Designing a minibinder against a Holliday junction resolvase

The surface covered by the binder lay toward the C-terminal end of a Holliday junction resolvase from Acidithiobacillus. It was made of two helical segments and the loop and strand between them, with exposed hydrophobic side chains bordered by acidic ones. Every structure and every effect on binding described here came from computation, not from measurement.

Target sequence: MSGRRSRNKGSRAERELFGLLADRLGQVVTRNLSQTRDAGCDSLSVPGFAIECKRVETTFQNAWMRQAVEATHSGHEIPVVFYRQSHHPWRAAFRCSDLLNHQAYTGLAHLDLDDAATFMRERVAPC

Starting binder, 65 residues: MAEIDLSKIKSATTLRIYLKVLKENGVDEPPANEKLKLIIDGKEYIMTPKEAYDILKKAYEKKIQ

Modelled complex:
Amino acid sequence: MSGRRSRNKGSRAERELFGLLADRLGQVVTRNLSQTRDAGCDSLSVPGFAIECKRVETTFQNAWMRQAVEATHSGHEIPVVFYRQSHHPWRAAFRCSDLLNHQAYTGLAHLDLDDAATFMRERVAPC
Amino acid sequence: MAEIDLSKIKSATTLRIYLKVLKENGVDEPPANEKLKLIIDGKEYIMTPKEAYDILKKAYEKKIQ
């Protein structure tokens, strides 16, 4: 369902998600202000990741990951789809191929918010 | 070939995620013999997904002690 109500719900969900991620990552997570239908994802402020945010009434749909992949412009960012269904906590979907960096691994890994944030934090932290 | 550097894994959570991905992608299913590389203390080891799973599981168990 699209429309003004749907966009407002999505915008509020996005702010909620970014706050939760910022708390866990120890960095500010900001909206991608250059976002257009041709230009990108909801946030690129976490290095190495292209973040999509979905606030939905349905179960996860594979089309959301395909959209996130198309929203990565450089091909170097890992697309991640954070999604929340009504009455359920935030979840994050990653491609298994991105988690193990090899196309032989297929499908999606669905993580809770804390696990996703931990993985992302380890990837952005200096070694 | 997939590559996992154990020195870059800082939490039990990341090990659990890798174990999840390996299990779901057929540690025991065709083509289960797709090799991957583990880097342990700067040395590279090429092994089967099953062998990698067992090593990562031991590393996970040690971290949650």

The binder lay against this surface mainly through its first helix. Its Ile17, Tyr18, Val21 and Leu22 covered a patch formed by the target's Cys96, Leu99, Leu100, Tyr105, Leu111 and Phe119. At one end of the helix, binder Arg16 formed a salt bridge with target Asp115, and Thr14 hydrogen-bonded to target Glu122. At the other end, Asn25 met the target's loop, while the binder's N-terminus lay beside target His102. Each mutant was compared with the parent, the best design up to that point, and an edit was kept only if it improved on it.

With E34Y, predicted binding was reduced. Glu34, in a binder loop, had only grazed the target's His102 and Ala104, whereas the tyrosine packed against Ala104 and Tyr105. Farther away, however, the binder's Lys10 and Ser11 lost their backbone hydrogen bonds to target Glu122. The ring may have gained its local packing at the cost of shifting the whole binder.

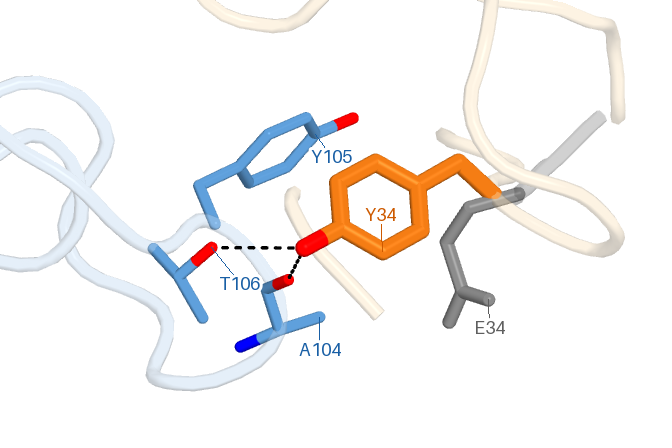
E34Y near target Ala104, Tyr105 and Thr106, with the old binder laid onto the new pose, the old side chain in gray, the new one in orange and target residues in blue. Dashes in these pictures mark polar contacts in a single prediction; the text counts only contacts that most of the models share.

L22D made the modelled interface deteriorate sharply. Leu22, on the binder's first helix, had rested on the target's Leu100 and Tyr105, and with aspartate there the complex could no longer be modelled reliably. A carboxylate is costly to strip of water, and a leucine and an aromatic ring offer little in return, which probably explains the loss.

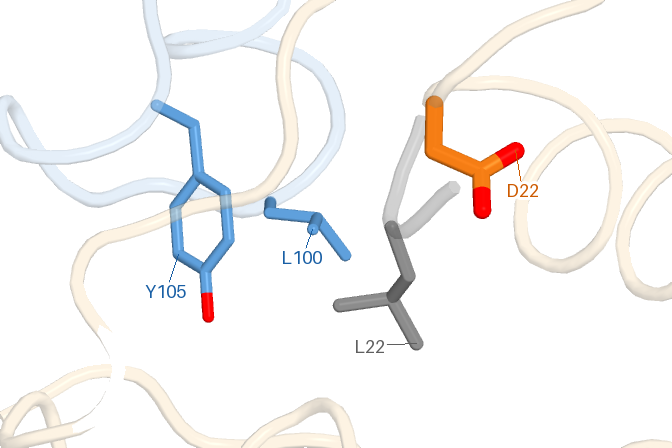
L22D beside target Leu100 and Tyr105, with the mutant laid onto the earlier design's pose.

The E34L mutant had reduced predicted binding. Leucine made no lasting contact with the target, giving up even the glutamate's light touch. Elsewhere, binder Ile4 came off target Leu100 and Val21 came off Leu99. Since both an aromatic and an aliphatic replacement fell short, this loop position seemed better served by a polar side chain.

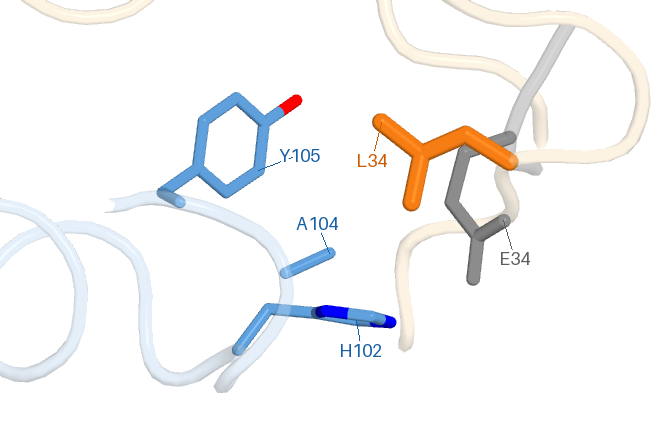
E34L with target His102, Ala104 and Tyr105.

N25V caused the modelled interface to deteriorate. At the end of the binder's first helix, Asn25 had packed on target Tyr105 and hydrogen-bonded to the backbone of Thr106. Valine kept the Tyr105 contact and reached Cys96, but its side chain cannot form a hydrogen bond, and binder Leu22 also slipped off Tyr105. The added hydrophobic contact apparently did not cover these losses.

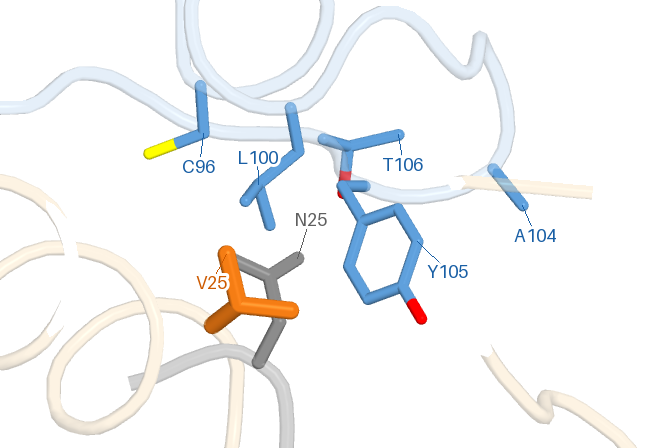
N25V among target Cys96, Leu100, Ala104, Tyr105 and Thr106.

With P31G, predicted binding was improved, and this mutant became the parent. Neither proline nor glycine at this binder loop position made steady contact with the target, so direct contacts did not explain the gain. Glycine allows backbone angles that proline forbids, and it may have let the loop settle more comfortably.

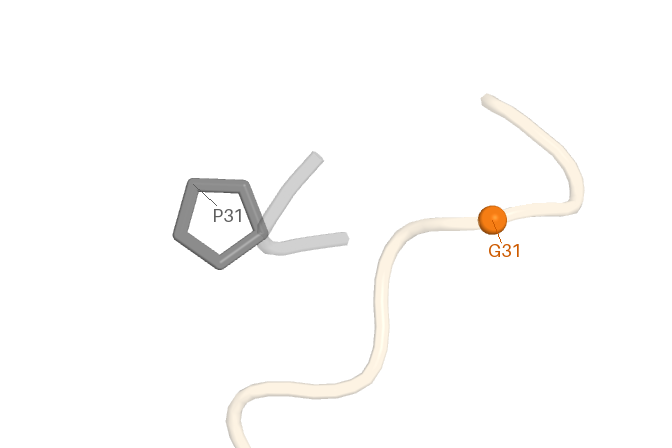
P31G with the old binder laid onto the new pose and no target residue near enough to be drawn.

A2M greatly reduced predicted binding. Ala2, near the binder's N-terminus, had fitted against the target's His102 and Tyr105. Methionine kept these contacts, reached Leu100 and added a backbone hydrogen bond to His102. Meanwhile binder Ile4 lost Leu100, Ile17 lost Leu99 and Lys20 lost Ala109. The longer side chain may have displaced its neighbour and tilted the helix, a reminder that one residue can gain contacts while the design as a whole suffers.

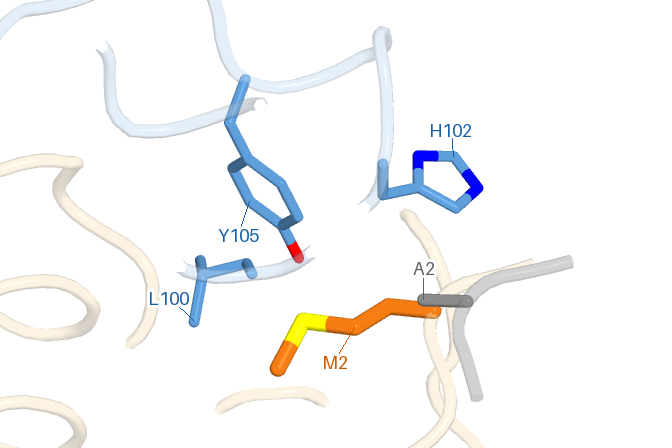
A2M against target Leu100, His102 and Tyr105.

The modelled interface deteriorated with M1D. The binder's Met1 had made a backbone hydrogen bond to target His102, while the aspartate merely brushed Asn101. Binder Ala2 also left Tyr105 and Ile17 left Leu99, although Glu34 and Leu36 picked up contacts with the target's loop. Any residue can in principle make a backbone bond, so the side chain probably acted by changing how the terminus lay.

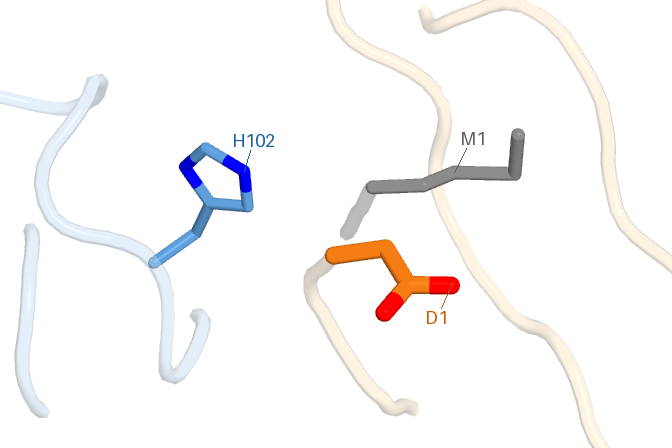
M1D near target His102.

For M1F, predicted binding was reduced. Phenylalanine hardly reached target His102, and the backbone hydrogen bond made by Met1 disappeared. Binder Ala2 gained a contact with Leu100, but both Ile17 and Val21 lost theirs with Leu99. The ring found no surface to cover, and the central packing seemed to loosen.

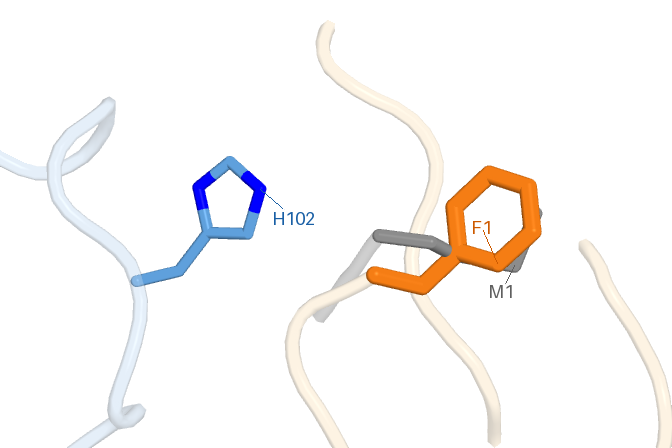
M1F near target His102.

V27L left predicted binding essentially unchanged, so the parent stayed. Val27, in the loop after the binder's first helix, had only skimmed target Tyr105, and leucine had no persistent contact. Exchanging similar side chains at the margin evidently mattered little.

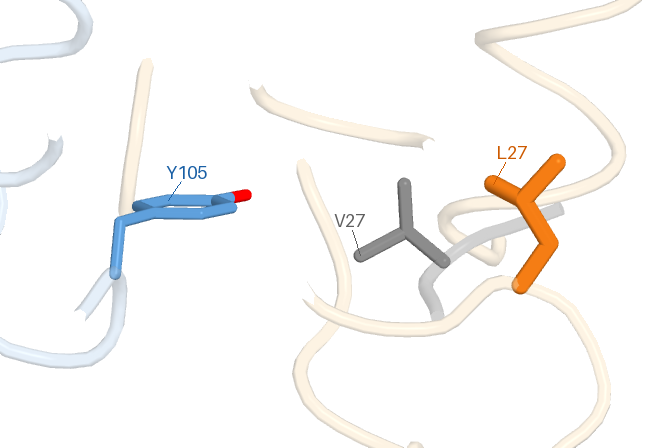
V27L near target Tyr105.

When N25V was made on the parent carrying Gly31, the modelled interface was about as good as before. Here Asn25 had been hydrogen-bonded to both the backbone and the side chain of target Thr106, and valine traded those bonds for packing on Cys96 while keeping Tyr105. Binder Glu24 also reached Cys96, and Glu34 gained packing on His102 and a backbone hydrogen bond to Tyr105. These gains may have offset the losses, which would explain why the same edit fared differently on different parents. It was not kept.

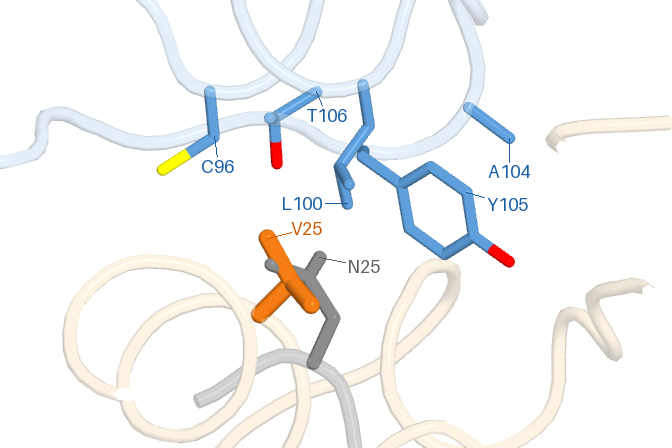
N25V on the Gly31 parent, among target Cys96, Leu100, Ala104, Tyr105 and Thr106.

T14W improved the modelled interface and was carried forward. Thr14, early in the binder's first helix, had offered a hydrogen bond to target Glu122. Tryptophan kept a bond to that residue and also packed on Phe119. An indole combines a hydrogen-bond donor with a broad aromatic face, which plausibly suited a spot where an acid sat beside a hydrophobic ring. Binder Thr13 gained a hydrogen bond to Asp115, and Lys20 one to the backbone of His110, while Ser11 lost a bond to Glu122 and Leu22 drew away from Leu100. Lys20 also lost Ala109, as it had in several poorer mutants, so that contact seemed dispensable.

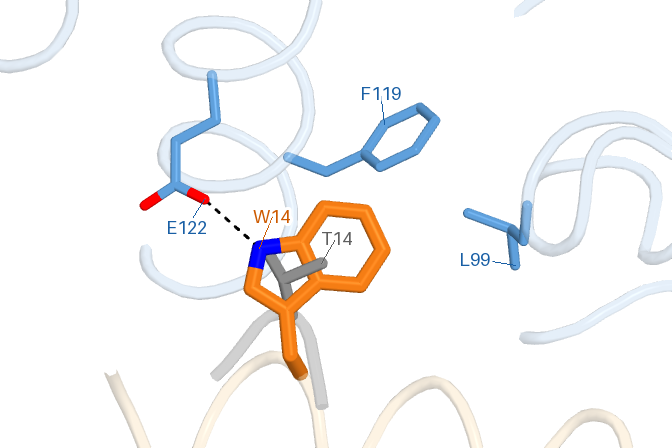
T14W with target Leu99, Phe119 and Glu122.

Predicted binding was reduced by N25M. Methionine still lay on target Tyr105 but made neither of the asparagine's hydrogen bonds to Thr106, and binder Val21 lost its own contact with Tyr105. Polar interactions had apparently been given up for nothing in exchange.

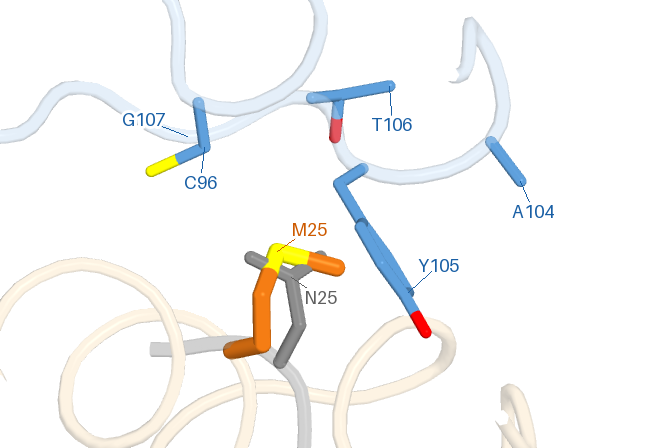
N25M among target Cys96, Ala104, Tyr105, Thr106 and Gly107.

E61D made no appreciable difference to predicted binding and was not kept. The position lay on the binder's second helix, where neither acid held a contact with the target. Binder Glu34 gained a hydrogen bond to target His102, with no evident benefit.

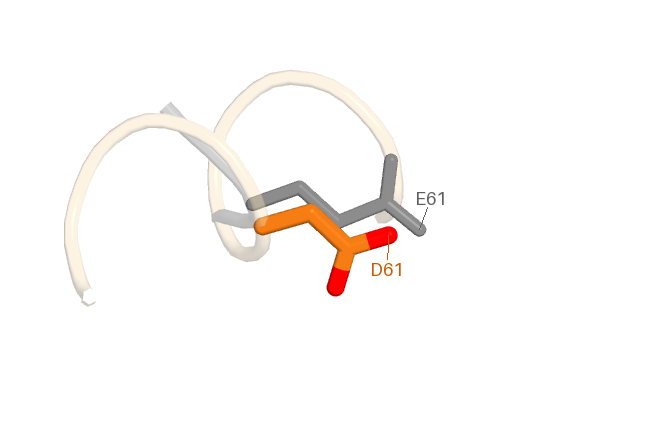
E61D, with no target residue close enough to be drawn.

With E29S the modelled interface improved, giving a new parent. Glu29, in the loop following the binder's first helix, had made no stable contact, and serine only grazed target Thr106. So light a touch hardly explained the result. A smaller, uncharged side chain may have let the binder's loop lie more easily beside the target's.

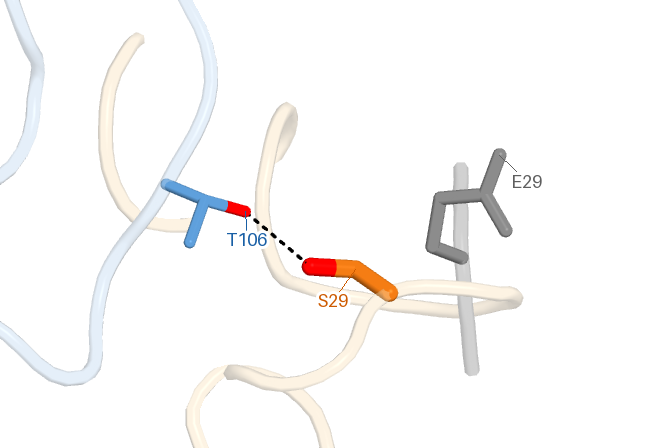
E29S near target Thr106, with the old binder laid onto the new pose.

N25M, made on the parent carrying Ser29, reduced predicted binding. This time methionine packed on the target's Cys96 and Leu100 as well as Tyr105, and binder Ala2 and Lys35 gained backbone hydrogen bonds to Tyr105. Yet the bond to the Thr106 backbone was gone, binder Ile17 left Phe119, and Lys20 lost its bond to His110. Neither hydrophobic replacement had beaten asparagine on any parent, which suggested that the target's loop was better met by a compact polar group.

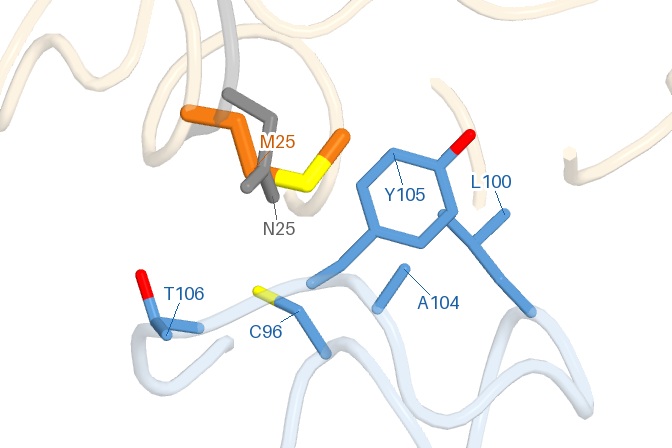
N25M on the Ser29 parent, among target Cys96, Leu100, Ala104, Tyr105 and Thr106.

M1N left the modelled interface much as it was, and the parent was retained. In this parent, Met1 had only a glancing contact with target His102, and so did asparagine. Binder Glu24 lost Gly107 and Glu34 lost His102, at no clear cost. Unlike the earlier edits here, this one had no backbone hydrogen bond to break, which may be why it was tolerated.

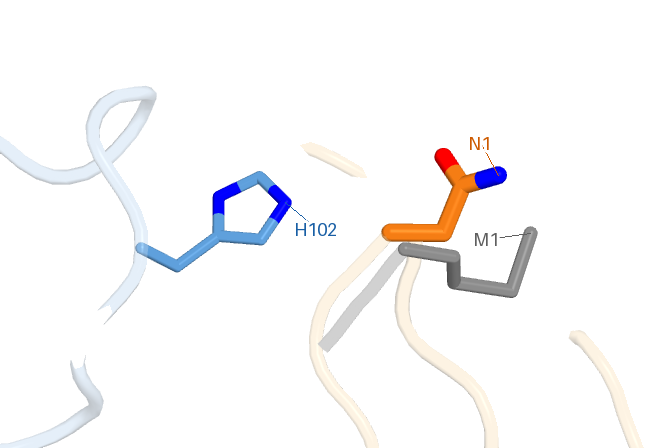
M1N near target His102.

The best design overall was T14W/E29S/P31G. Its predicted binding was greatly improved over the start, and its interface was modelled with confidence.

Final binder: MAEIDLSKIKSATWLRIYLKVLKENGVDSPGANEKLKLIIDGKEYIMTPKEAYDILKKAYEKKIQ

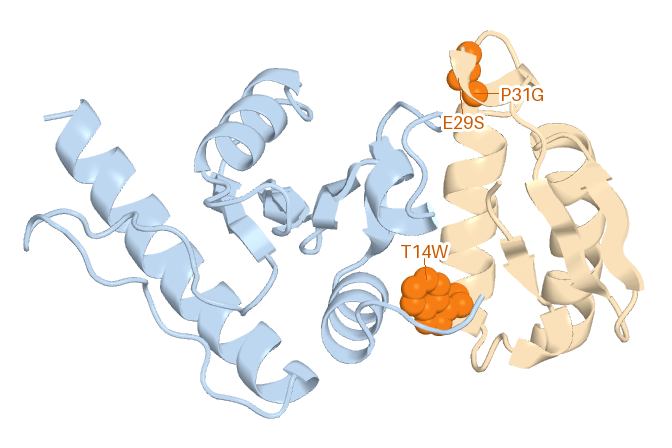
The whole final complex, with the target in pale blue, the binder in pale orange and the side chains that differ from the start as orange spheres.

Taken together, the predictions favored a helix with a hydrophobic face, binder Ile17, Tyr18 and Val21, helped by Ile4, covering the target's Cys96, Leu99, Leu100, Leu111 and Phe119. Polar partners surrounded it, with binder Thr13 and Arg16 at target Asp115 and Lys20 at the His110 backbone. These residues were never varied, so their roles rested on the modelled contacts alone.

Among the binder positions tested, the predictions favored an aromatic hydrogen-bond donor at 14, bridging target Phe119 and Glu122, and a small polar amide at 25, facing Tyr105 and Thr106. They preferred a small side chain at 2, glutamate at 34, and serine and glycine at loop positions 29 and 31. They weighed most heavily against an acid in place of Leu22 and a long side chain at 2, and also against aspartate or phenylalanine at 1, methionine at 25, and tyrosine or leucine at 34.